# Side-chain chemistry of a minibinder against a gas vesicle protein

The site considered here places greasy and charged groups close together. Its helices mix leucine and alanine with glutamate and arginine, while neighbouring strands and loops add aromatic rings and further polar groups. A binder must cover the nonpolar surface without stranding the polar atoms beside it. The target is a GvpL/GvpF family gas vesicle protein from Actinomycetospora, possibly one domain of it, and the binder has 64 residues. All structures and outcomes below are model predictions, plausible but untested by experiment.

Target sequence: MSDALSYVYAVGRDLGDADLEGLAGAGVGEGDPRLVVAGGLQAVVGDVPREEFEALSLDDRLEDLGWLAATARAHHHVVDTIGSRRTIAPLSLATVYFDDDRVRTLLTDGAAAFTAVLDRLEGRAEWGVKVSMRSGGGREQPGTERPKTGAEYLRSRRQALREGDQAVARAEADAEEIDEAVRALAVASRRHRPQEQSLTGRSERMVLNGAYLVDAGAAGQLTSLVGSWSEHPRVRVELTGPWVPYSFAALEGTS

Starting binder: VSILNLPVDDDEDEPYSPEPAAQSRRLRKKLAKGHISYIELLDLLPDAEVDAREYERRLAEENQ

Backbone model:
């Protein structure tokens, strides 16, 4: 048994050593990224220590937030570098095989599925669209408050809750309109959960968290669409990208 | 083995915890379930400065 496992970053076609330029010393393990070829496809692979990446050890490593952060960024750096040069199907973080022969089997057994994914991703990029409710909307309180009875206090509180619910409903409707318009430009889409404030530290409530696979030629239309919402009084729209299409590279996934 | 070797349990919304290990599990679970994208994972993970301070803290604890 070798002391290394084969860590797989991505699958592509027509990849050559020139596509790996600048990646010496990069990646998750100490081994430089390299190509494993089979089935008319190439896997971008790096050697990682078996002691660190075998199932039991990997579970412990994944509990380490700092290790996870460094690993995820190293994985992304390799994928982003090659993806800027060639269409690739990025694989999930921490995809490891016992050796290169198992990677060759992955490629040959999955050749049709990988080819279908690569065809779907060709000439396309992933974009993120996030929609949040604006804070500080122009709702003003009445002037000086008189002392409230208990009943007046409870009625006032109930009305504020109803108004808050209506504001959320309006922002959600805006988000549905935006999602529908972006989906009309996109080849595929995936709606993630709106991020919670406890996860992000943001003060504004998120009502849309969408990922969209968009032709390179439609990027201008997407930017213009999002820009048309920049002054909207109820919502803030954030556009991120272009990215290598992680959300659209799953072999079993469809949008 | 599967594309993702992350633990999966039935608890859809794990309670918030500030502990780094709990945050790692929460983020990996959300990624595996498709609740966040990979790019979102990168944005939510601590940056290099935070990683270095956290690593130094753990190292100091282990050397007690």
């Amino acid at each position: 048994m070798s002391d290394a496992l084969s860590y797989v970053y991505a699958v592509g076609r027509d990849l050559g050593d020139a596509d790996l330029e600048g990646l010496a010393g990069a990646g998750v393990g100490e081994g430089d990224p390299r190509l494993v070829v089979a089935g008319g496809l190439q896997a971008v692979v790096g050697d990682v220590p078996r002691e660190e990446f075998e199932a039991l050890s990997l579970d412990d490593r994944l509990e380490d937030l700092g290790w996870l952060a460094a690993t995820a960024r190293a994985h992304h750096h390799v994928v982003d570098t090659i993806g800027s040069r060639r269409t690739i199907a990025p694989l999930s973080l921490a995809t490891v095989y016992f050796d290169d022969d198992r990677v060759r089997t992955l490629l040959t057994d999955g050749a049709a599925a990988f080819t279908a994914v690569l065809d779907r991703l060709e000439g396309r990029a992933e974009w993120g669209v996030k929609v949040s409710m604006r804070s500080g909307g122009g709702r003003e309180q009445p002037g000086t408050e008189r002392p409230k009875t208990g009943a007046e206090y409870l009625r006032s509180r109930r009305q504020a809750l109803r108004e808050g619910d209506q504001a959320v409903a309006r922002a959600e409707a805006d988000a549905e309109e935006i999602d529908e318009a972006v989906r009309a430009l996109a080849v595929a889409s995936r709606r993630h959960r709106p991020q919670e404030q406890s996860l992000t530290g943001r003060s504004e409530r998120m009502v849309l968290n969408g990922a969209y696979l968009v032709d390179a030629g439609a990027a201008g239309q997407l930017t213009s669409l999002v820009g048309s919402w920049s002054e909207h009084p109820r919502v803030r729209v954030e556009l991120t990208g272009p990215w290598v299409p992680y959300s659209f590279a799953a072999l079993e996934g469809t949008s | 083995v599967s594309i993702l070797n992350l633990p999966v349990d039935d608890d859809e919304d794990e309670p918030y915890s500030p502990e780094p290990a709990a945050q790692s599990r929460r983020l990996r679970k959300k990624l595996a379930k498709g609740h966040i994208s990979y790019i979102e994972l990168l944005d939510l993970l601590p940056d290099a400065e935070v990683d270095a301070r956290e690593y130094e803290r753990r190292l100091a604890e282990e050397n007690q």

Every mutation is in the binder, and each variant is built on, and compared with, the best design so far.

## E40I

E40, in the binder's second helix, forms a salt bridge with target K130 and hydrogen bonds with target Q195 and N209. Isoleucine here is expected to reduce affinity sharply, and the model finds no reliable binding arrangement. A hydrocarbon side chain probably leaves all three polar partners unsatisfied.

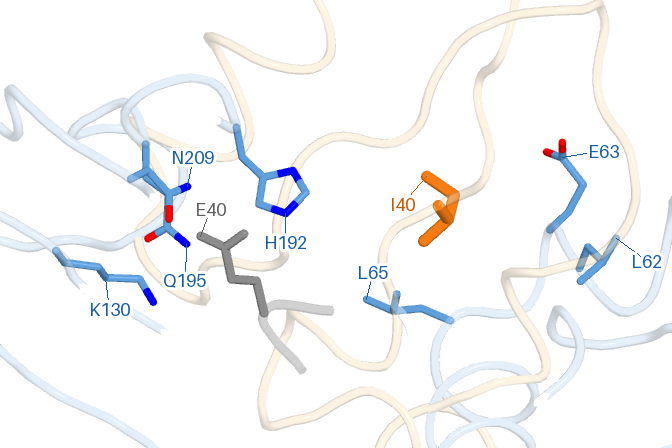
E40I laid onto the earlier pose near target K130, Q195 and N209, with the old side chain gray, the new one orange and target residues blue. Each close-up shows one of several predicted models, with close polar atoms joined by dashes; the text counts only contacts that most of the models share.

## L42Y

L42, on the same helix, lies against target A72, R73 and H76. With tyrosine, predicted binding is essentially unchanged, and leucine is kept. The ring exchanges target A72 for W243 and the binder shifts. Among other changes, binder K30 gains a salt bridge to target E196 while binder R28 loses one to target E63, so gains and losses may cancel.

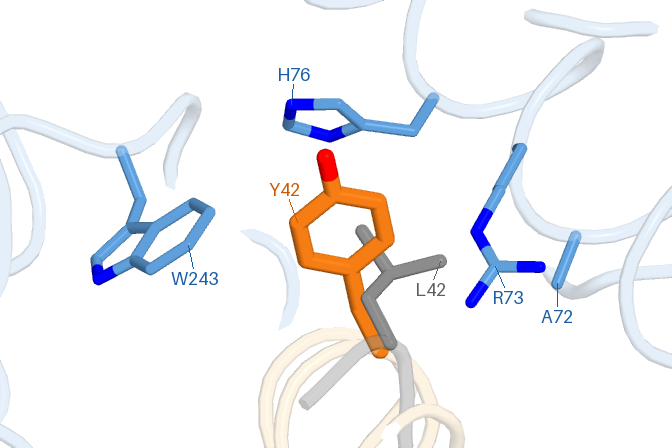
L42Y with target A72, R73, H76 and W243.

## H35W

H35, in the loop between the binder's helices, rests on target R193 and shares a backbone-to-backbone hydrogen bond with it. The tryptophan variant is a better predicted binder and becomes the best design so far. The contacts are the same, but the broader indole ring may cover the arginine more effectively.

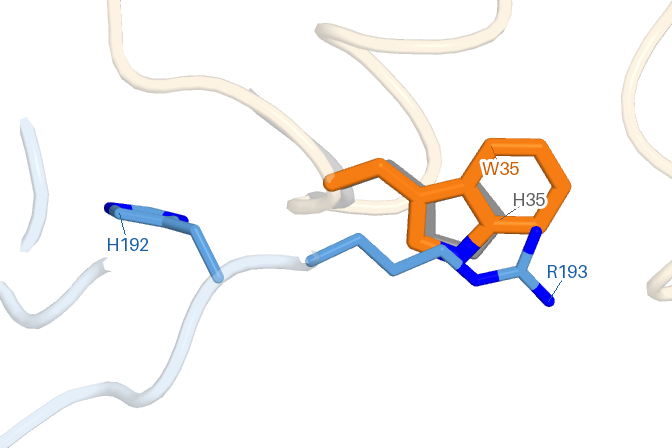
H35W with target H192 and R193.

## S2P/A21T

Near the binder's N-terminus, S2 only grazes target S92, while A21 in the first helix touches target E63. The modelled interaction gets stronger, and both mutations are carried forward. P2 meets target Y97, and T21 stays against E63. The binder also repositions: its Y16, Y38 and E49 reach target L199, L93 and L65, respectively, while its P20, R25 and K30 lose packing contacts. Neither mutation can be credited alone.

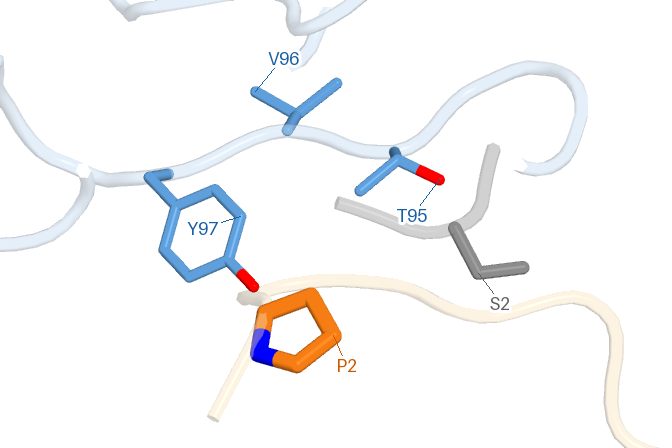
S2P with target T95, V96 and Y97, the old binder laid onto the new pose.

## L42R

Arginine now replaces the leucine that covers target A72, R73 and H76. This variant scores far below the best design so far and has no dependable pose. Since tyrosine was tolerated, size alone is an unlikely cause, and a positive charge beside target R73 is the more plausible one.

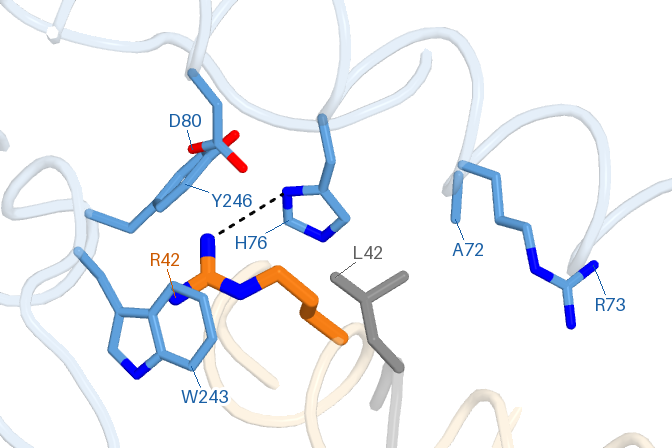
L42R with target A72, R73, H76 and D80.

## A48L

A48, in the second helix, has only marginal contact with target L65. Predicted binding is reduced with leucine, so alanine stays. The larger side chain merely brushes target L65 and L199, and binder E49 loses its contact with L65. The added bulk seems to displace a neighbour without packing well itself.

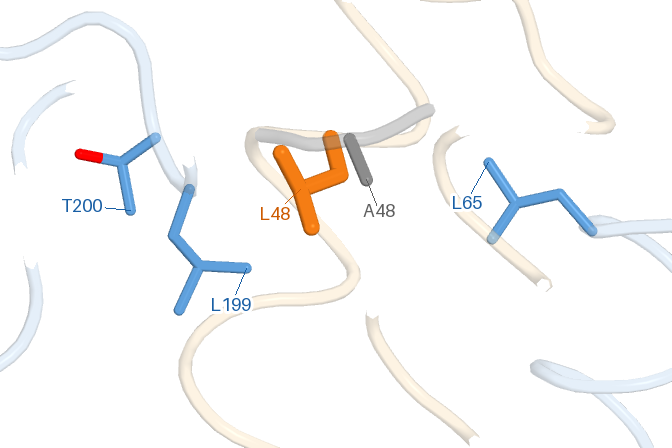
A48L with target L65, L199 and T200.

## S37K/D51Y

Binder S37, just before the second helix, sits against target H192, and D51 scarcely reaches target L199. The pair is expected to reduce affinity greatly, and no convincing complex emerges. Lysine may crowd the histidine, or tyrosine may fit poorly, but their effects cannot be separated.

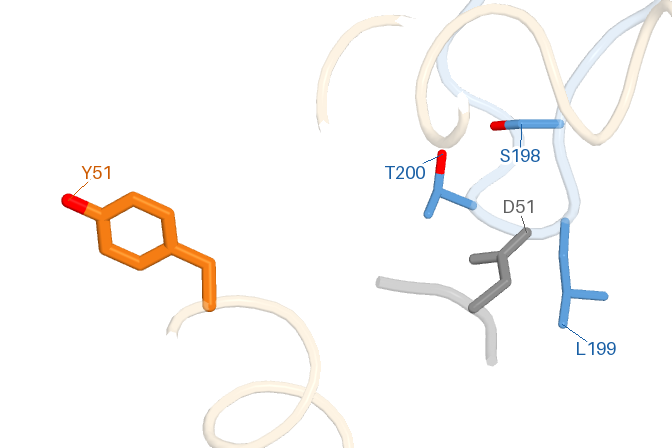
D51Y laid onto the earlier pose near target S198, L199 and T200.

## R25Y/W35N

R25, in the first helix, forms a salt bridge with target E63, and W35 lies on target R193. This variant is a much poorer predicted binder, with no trustworthy placement. It removes both a complementary charge and a broad ring, and either loss could be responsible.

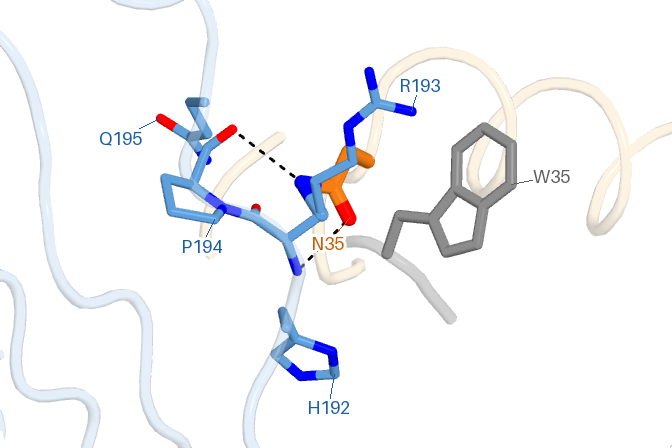
W35N with target H192, R193, P194 and Q195.

## W35Y

Here W35 alone changes, its indole against target R193 giving way to a phenol. The modelled interaction gets much weaker, and the binder's position becomes uncertain. Aromatic character is evidently not enough. The contacts do not explain why tyrosine fares so badly where both histidine and tryptophan support a complex.

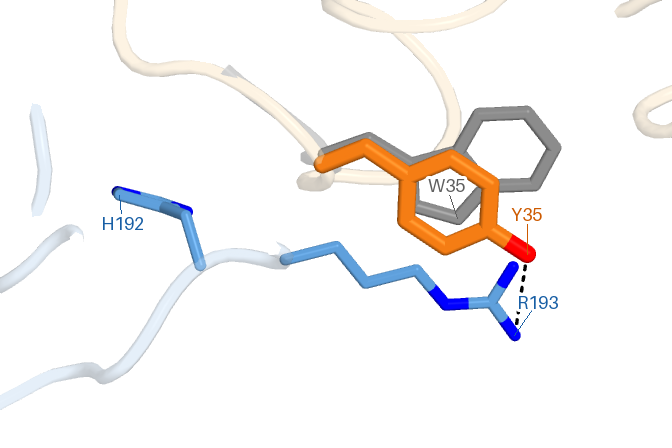
W35Y with target H192 and R193.

## Y16E

Y16, in the loop preceding the first helix, leans on target L199. Glutamate scores far below tyrosine and yields no reliable pose. A carboxylate is a poor partner for leucine, and it may also be unwelcome in an already acidic stretch of the binder.

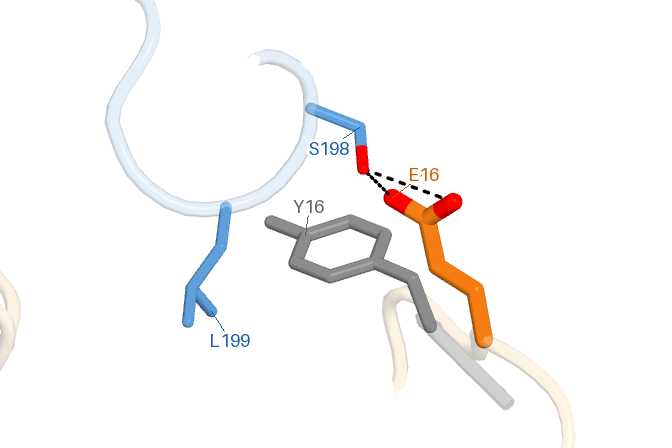
Y16E with target S198 and L199.

## E40N

In the best design so far, E40 lies against target K130 and hydrogen bonds to target Q195 and N209. With asparagine, predicted binding is greatly reduced and no arrangement is well supported. Although polar, asparagine is shorter and neutral, so it probably cannot bridge the same groups.

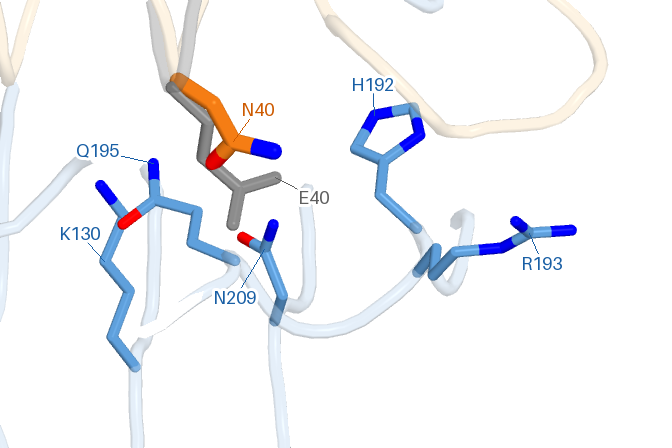
E40N with target K130, Q195 and N209.

## L45A

L45, in the second helix, contacts target A69. Trimming it to alanine gives a far poorer predicted binder that the model cannot place with assurance. Because the target offers only a methyl group here, the binder presumably has to supply the bulk that closes the gap.

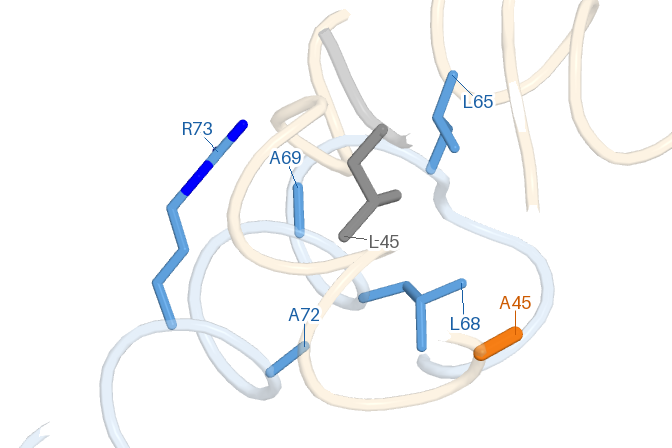
L45A laid onto the earlier pose near target L68, A69 and A72.

## I36V/I39V

Binder I36, in the connecting loop, hardly touches target H192, whereas I39 in the second helix sits against target W243 and Y246. Shortening both is expected to reduce affinity markedly, and no credible pose remains. Looser packing on the aromatic pair is a reasonable suspect, but I36 could matter too, perhaps for the binder's own fold.

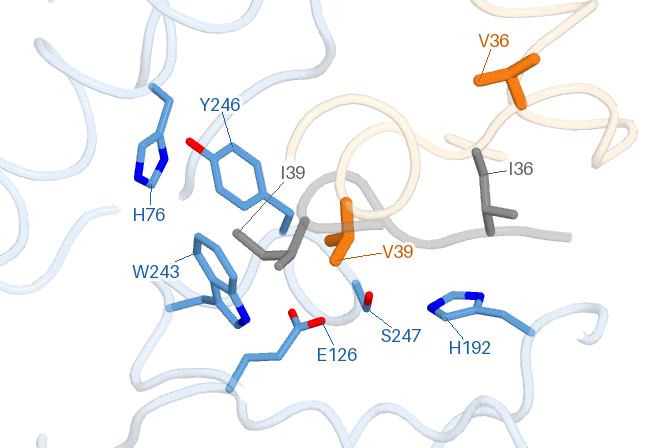
I36V/I39V with target H192, W243 and Y246.

## R28D

R28, in the first helix, hydrogen bonds to the backbone of target L62 and lies along target L62 and L68. With aspartate, the modelled interaction is much weaker and its geometry unresolved. The short acid cannot donate that bond, and it would bring negative charge near target E63.

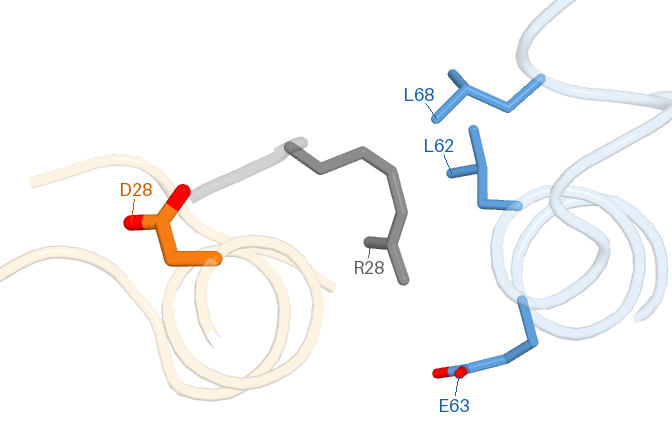
R28D laid onto the earlier pose near target L62, E63 and L68.

## E40M

Methionine replaces the glutamate that meets target K130, Q195 and N209. The variant scores far below the best design so far, again without a dependable complex. Methionine has the reach but lacks the carboxylate. Together with isoleucine and asparagine, it suggests that neither length nor polarity alone suffices.

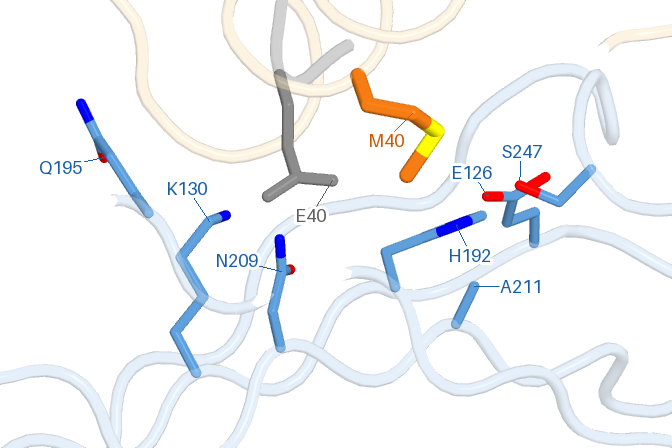
E40M with target K130, Q195 and N209.

## E12D/Y38F

Binder E12, in the long N-terminal loop, has no lasting target contact. Y38, in the second helix, hydrogen bonds to the backbone of target A72 and nestles among target A72, H76, L93 and Y246. Predicted binding is sharply reduced, with no secure pose. Loss of the tyrosine hydroxyl is the likelier cause, although the paired mutation leaves this unproven.

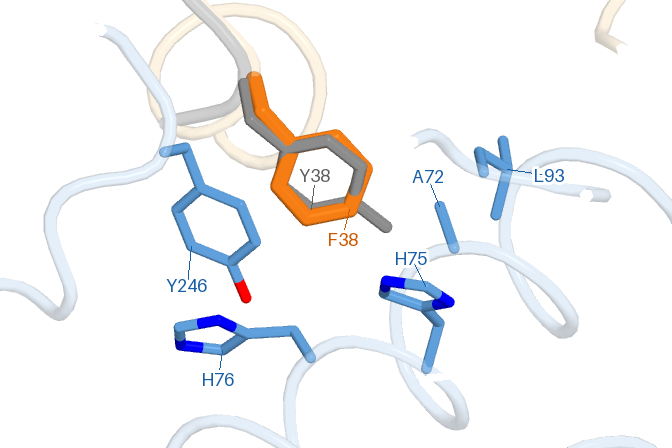
Y38F with target A72, H75, H76, L93 and Y246.

## D13E

D13, in the same N-terminal loop, sits near the like charge of target E196. Glutamate is expected to enhance affinity and joins the best design so far. It remains close to E196 but now forms a salt bridge with target R193, which the extra methylene probably brings within reach.

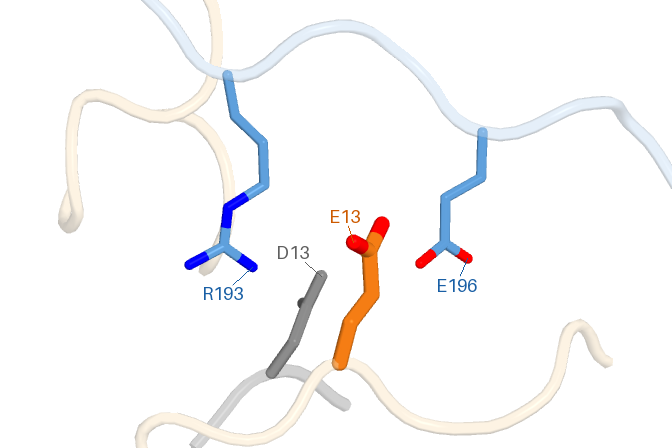
D13E with target R193 and E196.

## S24A

S24, in the first helix, hydrogen bonds to the backbone of target L62 and touches target E63 and L65. The alanine variant is a much poorer predicted binder and is set aside. The packing survives, and binder I3 gains a contact with target A55, but both the serine's hydrogen bond and that of binder R28 to L62 disappear. The hydroxyl therefore appears to organise a small polar network.

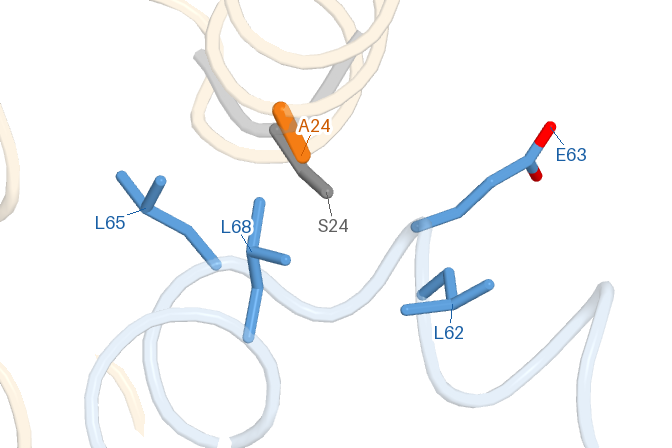
S24A with target L62, E63, L65 and L68.

## The resulting design

The best design overall carries S2P/D13E/A21T/H35W. It is a far better predicted binder than the starting design, and its interface is modelled with confidence.

Final binder: VPILNLPVDDDEEEPYSPEPTAQSRRLRKKLAKGWISYIELLDLLPDAEVDAREYERRLAEENQ

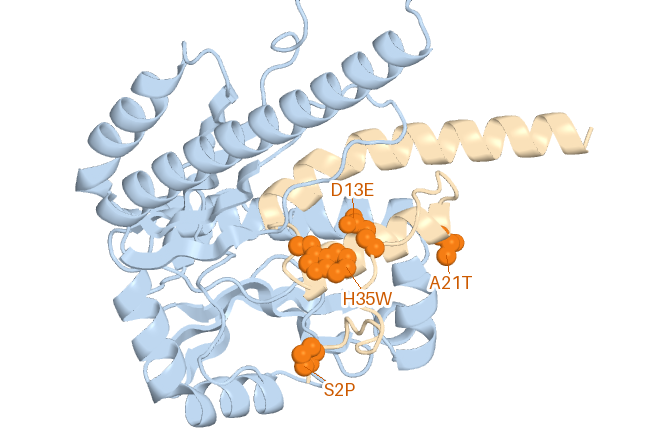
The final complex, with the target pale blue, the binder pale orange and side chains that differ from the start as orange spheres.

## What the target asks of a binder

The predictions favor precise polar pairing set among well-fitted nonpolar contacts. Binder position 40 calls for glutamate facing target K130, Q195 and N209. Serine at 24 and arginine at 28 supply hydrogen bonds to the backbone of target L62. Target R193 is best served by tryptophan at binder position 35 and glutamate at 13.

For packing, the model favors tyrosine at binder position 16 against target L199, leucine at 45 against target A69, and leucine or tyrosine at 42 beside target R73 and H76. Evidence from paired mutations is less direct, but supports keeping P2, T21, R25, Y38 and I39 in the binder, with the last two engaging the aromatic patch around target Y246.

Changes predicted to be harmful include a positive charge at binder position 42, an acid at 16 or 28, tyrosine at 35, added bulk at 48 and a shortened side chain at 45. The model is also intolerant of losing the hydroxyl at 24 or the carboxylate at 40, even when the replacement is similar in size.